A phenylalanine near the start of the target chain, ringed by aromatic and aliphatic side chains from the binder, is the landmark of this site. The target is the mannitol repressor of Pseudomonas, and the binder is a three-helix miniprotein of 69 residues. Every structure and outcome here is a model's prediction, and experiments might disagree.

Target: METDKTDEQKFLEELEEVVYSYLSKETAASFKLLRQFIMTLNEESDRGAALVAAEVLSDALGSLIKSKLVSDKKLIQVAFSTAGAFGSFSARIDHAFLQGLLPEALRKDLHLLRKIRNEFAHSTDLKSFETHSIKSRCMELNYYGIGAKNSAPRIVFQRSMGLIFRMIVLKITETQHASVPPNPETKETEEFVRRLVEGIKQTDLDLSIVFKDADLF

Starting binder: MKRILRRLAKYIKNWSRDRALDALEYVIDAAEFIADDLIFIRGYDEEEVEEALEETYRKIEELVKKYFG

Predicted complex (target, then binder):
């Protein structure tokens, strides 16, 4: 014999059905991660939220760049050190963009985050998301999330950071590591040079055209 | 608190209010996440997605009124 459901149970089931009729299981898993990220930021001060978001997104960009690199642990460690080519947030943003991994709007939003983080990090004054320069940068974000539209700057910021994080993580799943080219063989090198020399002889090419600028040597 | 949650909270009485509001917040956040995914990941038209989200809000409001109104 089935027991009757309470009005509370019926309400929760109907509420869930309204929304989860749209979800795939993959989308639901991504939503859980985004919600955990947002709830963590909700517990932070304005300064804390900006610093945490910048660190999380800088780390995600690092993972994105690494996902394309040859898997050499030592060289990667040096490249991502403070003095390395990918040591700064700014360097990671621009490198990922130059590799075609980020659309222009996403690059712009990540630089807006960097500037917001820097204002919070460098000031002894109490700043908030209502501070004029910080608020203005939040209102320039391209990825503000639909629930954040016309919301307070803190809400726009948090939804934007969550959506940007999801886009970076998705991009990581689409990338492949580069392979190290093999060392040339001695015989292959000799044969390559032989073919090159033979090709030059056949083309009637004046090599002085190629080497006439002594500064190249 | 989101504006829609403040509006819905006025109807909720004597049933575990905090639990009902937590469930509403979770479900509304999920709806907005889906809308954002459709716009920014899947490339759907923003105005069409906003209209669908407003319809979802209306359905949620009808459920709240049904059980609490």
């Amino acid at each position: 014999m089935e027991t009757d459901k309470t009005d509370e149970q019926k309400f929760l089931e109907e509420l869930e059905e309204v929304v989860y009729s749209y979800l795939s299981k993959e989308t639901a898993a991504s939503f859980k991660l985004l919600r955990q990220f947002i709830m963590t930021l909700n517990e932070e001060s304005d300064r804390g939220a900006a610093l945490v978001a910048a660190e999380v997104l800088s780390d995600a960009l690092g993972s994105l760049i690494k996902s394309k690199l040859v898997s050499d642990k030592k060289l990667i460690q040096v490249a991502f050190s403070t003095a390395g080519a990918f040591g700064s947030f700014s360097a990671r943003i621009d490198h990922a963009f130059l590799q075609g991994l980020l659309p222009e709007a996403l690059r712009k939003d990540l630089h807006l985050l960097r500037k917001i983080r820097n204002e919070f990090a460098h000031s002894t004054d109490l700043k908030s998301f209502e501070t004029h320069s910080i608020k203005s940068r939040c209102m320039e974000l391209n990825y503000y999330g639909i629930g954040a539209k016309n919301s307070a700057p803190r809400i726009v910021f948090q939804r934007s950071m969550g959506l940007i994080f999801r886009m970076i993580v998705l991009k990581i799943t689409e990338t492949q590591h580069a392979s190290v080219p093999p060392n040339p063989e001695t015989k292959e090198t000799e044969e390559f040079v032989r073919r090159l020399v033979e090709g030059i002889k056949q083309t009637d090419l004046d090599l002085s055209i190629v080497f006439k600028d002594a500064d190249l040597f | 608190m989101k504006r829609i949650l403040r509006r819905l909270a006025k109807y909720i009485k004597n049933w575990s209010r905090d639990r009902a509001l937590d469930a509403l917040e979770y479900v509304i956040d999920a709806a907005e996440f889906i809308a954002d995914d459709l716009i920014f990941i899947r490339g759907y038209d923003e105005e069409e997605v906003e209209e669908a989200l407003e319809e979802t809000y209306r359905k949620i409001e009808e459920l709240v009124k049904k059980y609490f109104g």

That phenylalanine is the target's Phe11. The binder's second helix runs along the site, with its third helix alongside. Each design changes the working design, the best so far.

How does Y26I/I41E/Y67V alter the way the binder recognises the target? Prediction: recognition is essentially unchanged, so the starting binder stays. The pose shifts. On helix 2, Ile26 loses the target's Tyr20 and Phe31, and Glu41 loses the target's Leu170. On helix 3, Val67 gives up the tyrosine's hold around the target's Phe11. The contacts do not explain why this costs so little.

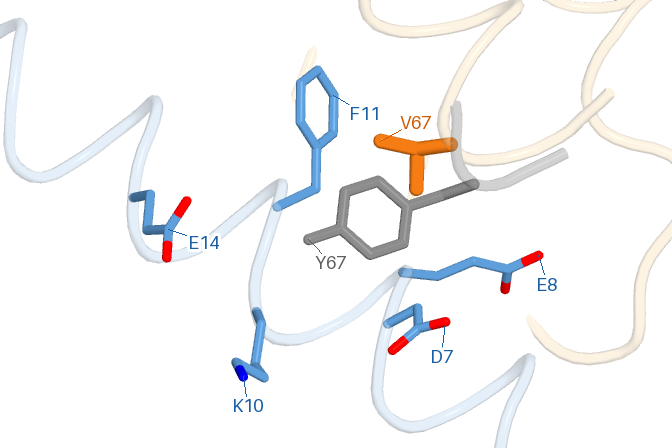
Y67V beside the target's Lys10, Phe11 and Glu14, with the old side chain gray, the new one orange and target residues blue. Dashes in these pictures mark polar contacts in a single prediction; only those that persist from model to model count as bonds in the text.

Is R19N/E25Q/E50I worth synthesizing for tighter binding? Prediction: no, it probably binds worse. The model cannot place this binder reliably. Its Arg19 and Glu50 had paired with the target's Glu8 and Lys149, and neutral replacements cannot form those salt bridges, a plausible cost.

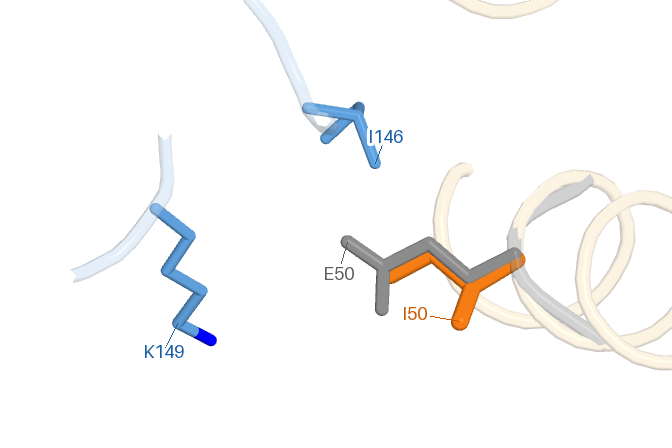
E50I near the target's Ile146 and Lys149.

Would W15M/D29H/F40Y outcompete the working design? Prediction: no, it would plausibly lose. No dependable pose emerges. The binder's loop residue Trp15 had rested on the target's Phe11, Asp29 had paired with the target's Arg35, and Phe40 had lain against the target's Tyr143 and Leu163. Any of the changes could be responsible.

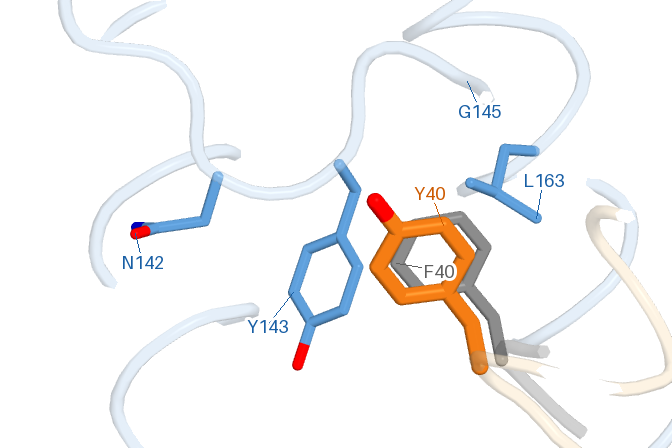
F40Y near the target's Tyr143 and Leu163.

What does A31L/D36P/F68L do to recognition? Prediction: it worsens, and the pose is uncertain. The binder's Asp36 had bonded to the target's Arg159 and Ile146 backbone. Proline cannot do that and tends to break helices, making it a suspect, though the binder also loses the Phe68 ring beside the target's Phe11.

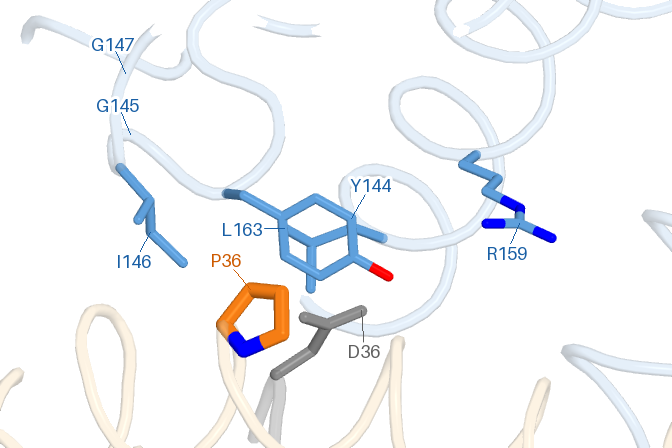
D36P near the target's Ile146 and Arg159.

Is K13R worth making? Prediction: probably not, as binding looks unchanged. This binder loop position keeps its positive charge, and neither side chain steadily touches the target.

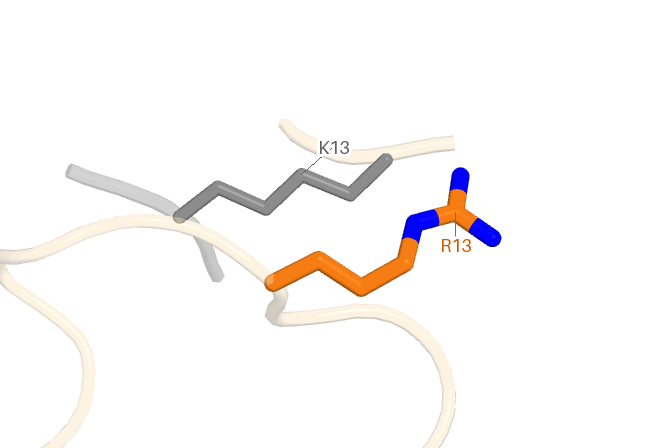
K13R, with no target residue close enough to draw.

Would V64I beat the working design? Prediction: plausibly not; they look evenly matched. Both side chains on helix 3 lean on the target's Phe11, so the extra carbon seems tolerated without adding much.

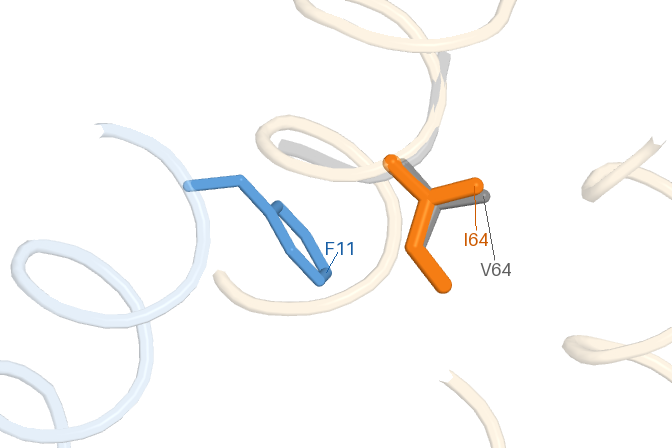
V64I beside the target's Phe11.

How does D29H/V49A/T56V alter recognition? Prediction: it improves greatly, and this becomes the working design. The binder settles into a new pose. Where Asp29 met the target's Phe31 and Arg35, His29 lies against the target's Leu34 and Arg166, hydrogen bonding to the latter. Val56 replaces a hydrogen bond to the target's Tyr22 with nonpolar packing, while position 49 stays clear.

The binder's Arg17, Leu21 and Asp22 now engage the target's Gly147, Ile146 and Arg159, respectively. No single change can take the credit, and D29H has already appeared in a weaker combination.

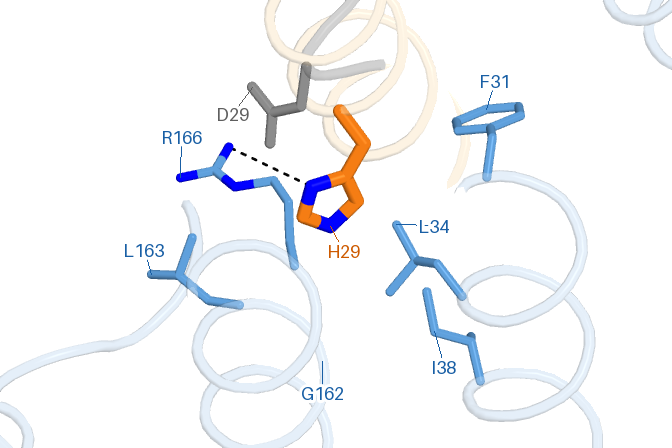
D29H near the target's Phe31, Leu34 and Arg166, with the old binder laid onto the new pose.

Is D18E/E25A/Y67D worth synthesizing? Prediction: no, it probably binds far worse. The binder's Asp18 and Glu25 only grazed the target's Arg159. Tyr67, however, hydrogen bonded to the target's Glu14, and Asp67 puts a negative charge beside that acid. Since valine was tolerated here in the earlier setting, repulsion may matter more than the missing ring.

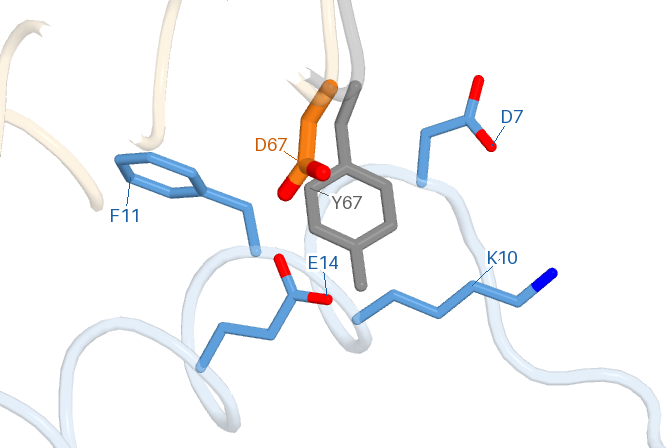
Y67D beside the target's Phe11 and Glu14.

Would F40Y alone outcompete the working design? Prediction: no, it would plausibly lose by a wide margin. Phe40 on helix 2 now rests on the target's Glu174, but Tyr40 lands by the target's Tyr143, Gly145 and Leu163. The binder shifts, losing the recent contacts of its Arg17, Leu21 and Asp22. One added hydroxyl apparently favors a poorer placement.

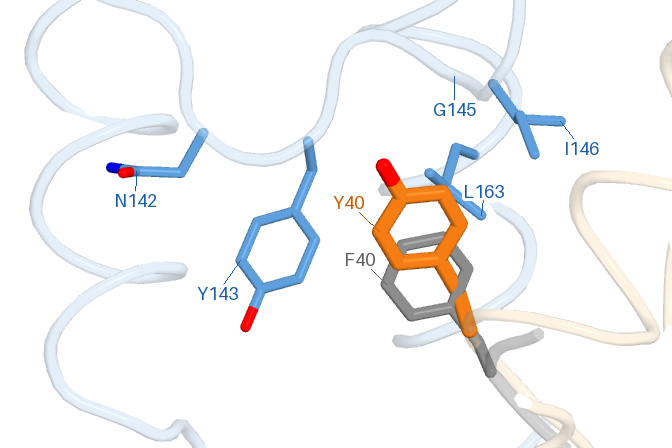
F40Y near the target's Tyr143, Gly145 and Leu163, with the old binder laid onto the new pose.

How does I60W affect recognition? Prediction: it stays about the same, so Ile60 remains. The isoleucine on helix 3 touches the target's Leu15, and tryptophan also reaches the target's Val18 and Val19. This greasy patch seems to have room for bulk without rewarding it.

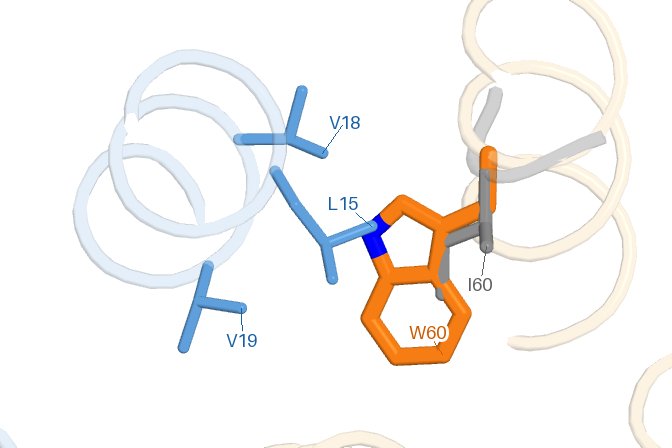
I60W against the target's Leu15, Val18 and Val19.

Is R19Y/E25A/F68V worth making? Prediction: no, binding is probably much weaker. The binder's Tyr19 touches the target's Glu8 but cannot supply arginine's salt bridge. Val68 loses the target's Asp7 and Phe11, and Ala25 no longer grazes the target's Arg159. The losses may add up.

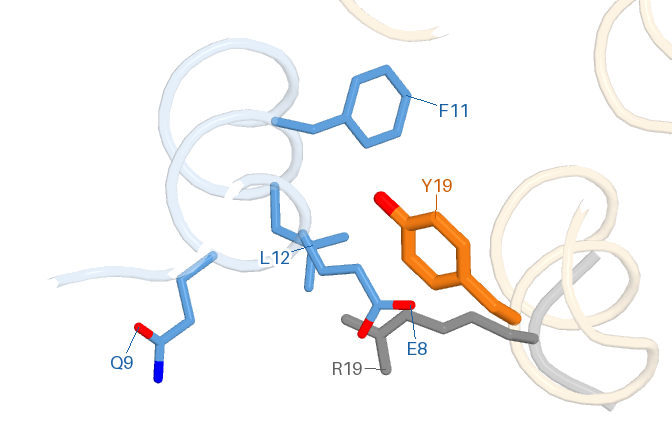
R19Y near the target's Glu8 and Phe11.

Would D36S outcompete the working design? Prediction: yes, plausibly by a wide margin, and it becomes the working design. In the current pose, Asp36 on helix 2 hydrogen bonds to the target's Thr173 but sits close to the target's Glu174. Small, neutral serine keeps the contact with the target's Leu170, and the binder's Phe40 gains the target's Thr173. Relief from repulsion likely outweighs the lost hydrogen bond.

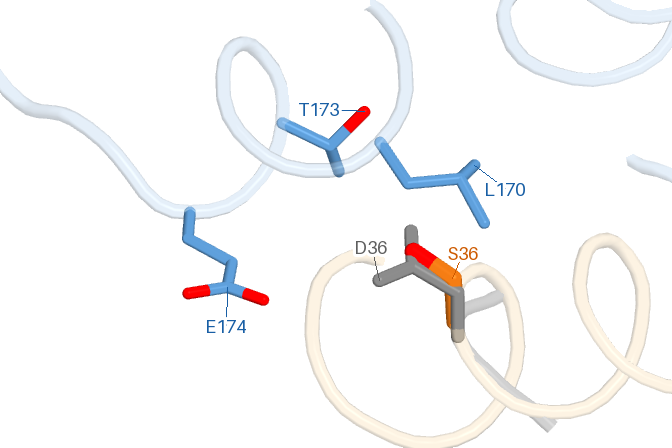
D36S beside the target's Leu170, Thr173 and Glu174.

How does D22M/F33L/K66M alter recognition? Prediction: it worsens sharply. The binder's Phe33 nestles between target helices, and leucine no longer reaches Ser30, Leu34, Arg166 or Val169 there. The methionines also remove salt bridges to the target's Arg159 and Glu14, so packing and charge may both contribute.

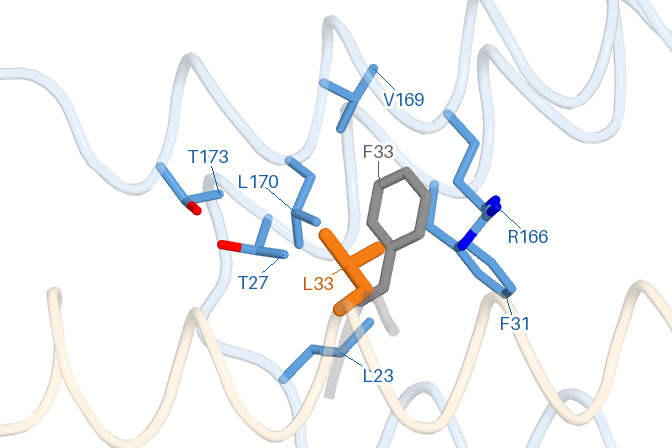
F33L among the target's Thr27, Phe31 and Leu170.

Is W15Y worth synthesizing? Prediction: no, it probably binds far worse. Tryptophan in the binder's loop covers the target's Glu8 and Phe11, whereas tyrosine only brushes the target's Asp7 and Glu8. The binder's Leu8 slips off the target's Phe11 too. The broad indole ring seems important at this end.

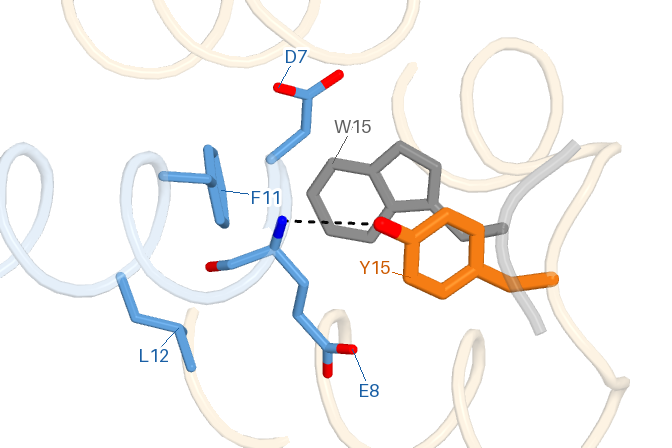
W15Y near the target's Asp7, Glu8 and Phe11.

Would R19K/E25L/D37F beat the working design? Prediction: no, it would plausibly lose heavily. The binder's Lys19 preserves the salt bridge to the target's Glu8, but Leu25 drops the one Glu25 now makes with the target's Arg159. Phe37 touches more of the target than aspartate did, yet forfeits hydrogen bonds to the target's Ser24 and Thr27. Added packing seems a poor substitute for these polar links.

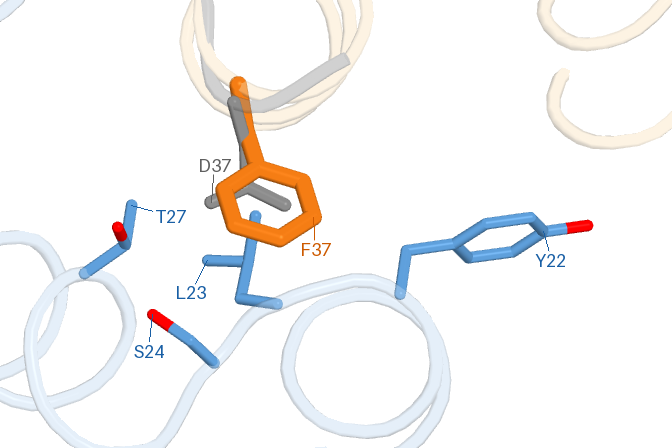
D37F near the target's Tyr22, Ser24 and Thr27.

What does F33Q/D37E/F40I do to recognition? Prediction: it deteriorates greatly, leaving no reliable pose. Along helix 2, polar glutamine replaces the ring against the target's Phe31 and Leu34, a longer acid replaces the partner of the target's Ser24 and Thr27, and the ring on the target's Thr173 goes. Their separate costs are unknown.

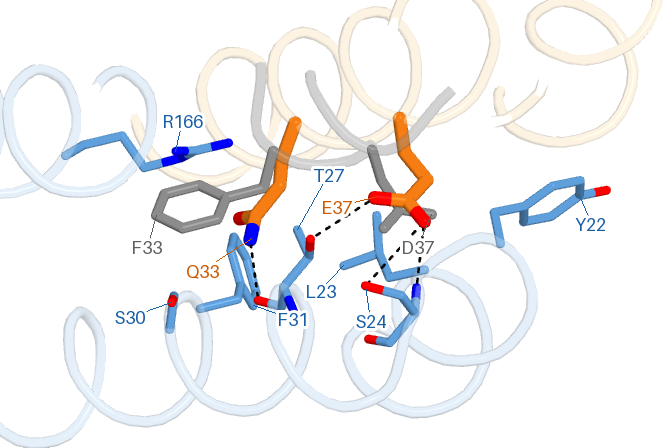
F33Q and D37E near the target's Ser24, Thr27 and Phe31.

Is D22E/E32S/Y67Q worth making? Prediction: no, it probably binds much worse. The binder's Glu22 keeps the charge but loses the salt bridge to the target's Arg159, suggesting that length matters. Ser32 still touches the target's Arg166, though without a complementary charge. Gln67 retains the target's Phe11 and Glu14 but releases the target's Asp7 and Lys10.

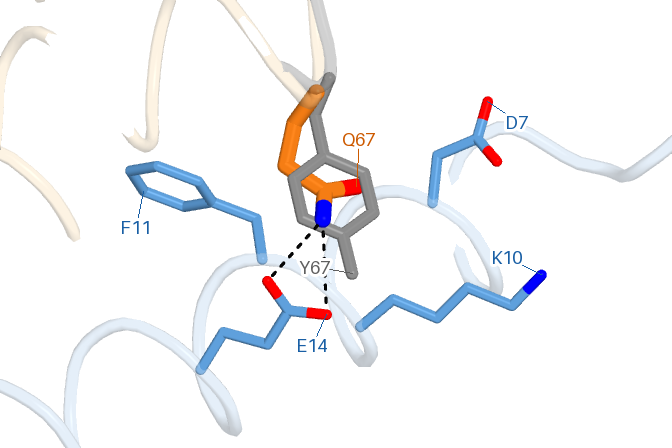
Y67Q beside the target's Lys10, Phe11 and Glu14.

Would D22E/H29W/F33W outcompete the working design? Prediction: no, it would plausibly lose. The binder's Trp29 spreads onto the target's Ile38, Gly162 and Leu163, and Trp33 adds hydrogen bonds to the target's Thr27 backbone and Ser30. But histidine's hydrogen bond to the target's Arg166 disappears, and Glu22 again fails to pair with the target's Arg159. The rings cannot be judged apart from that loss.

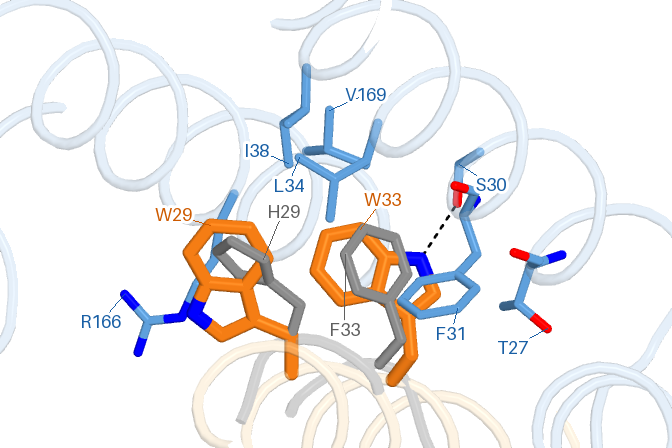
F33W and H29W among the target's Ser30, Phe31, Leu34 and Arg166.

The best design overall carries D29H/D36S/V49A/T56V. It is predicted to bind far better than the starting binder, with a confidently modelled interface.

Final binder: MKRILRRLAKYIKNWSRDRALDALEYVIHAAEFIASDLIFIRGYDEEEAEEALEEVYRKIEELVKKYFG

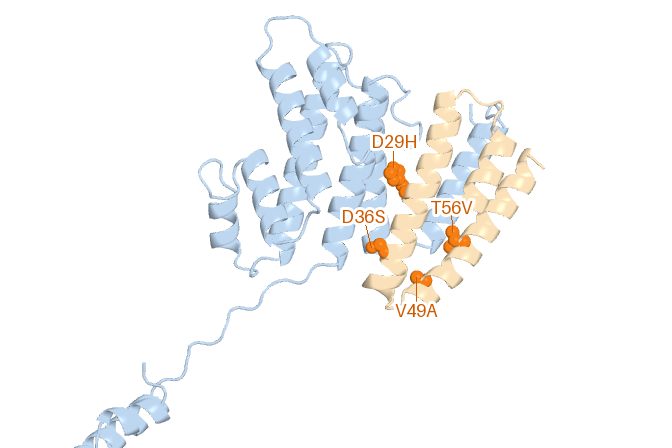
The final complex, with the target pale blue, the binder pale orange and the changed side chains as orange spheres.

So what does this target want? The predictions favor a nonpolar collar around its Phe11, including the binder's Trp15, Leu63, Tyr67 and Phe68. Along helix 2, they favor phenylalanine at binder position 40 and a small, neutral residue at 36. The evidence is clearest for positions 15, 36 and 40, each changed alone.

Combined changes also point to an aromatic ring at binder position 33, histidine at 29 and valine at 56. They support short acids at 22 and 37, facing the target's Arg159 and Ser24, and a positive charge at 19, facing its Glu8.

The predictions argue against acids beside the target's Glu174 or, less certainly, its Glu14, and against tyrosine at binder positions 15 and 40. Extra bulk at binder positions 60 and 64 brings no predicted gain.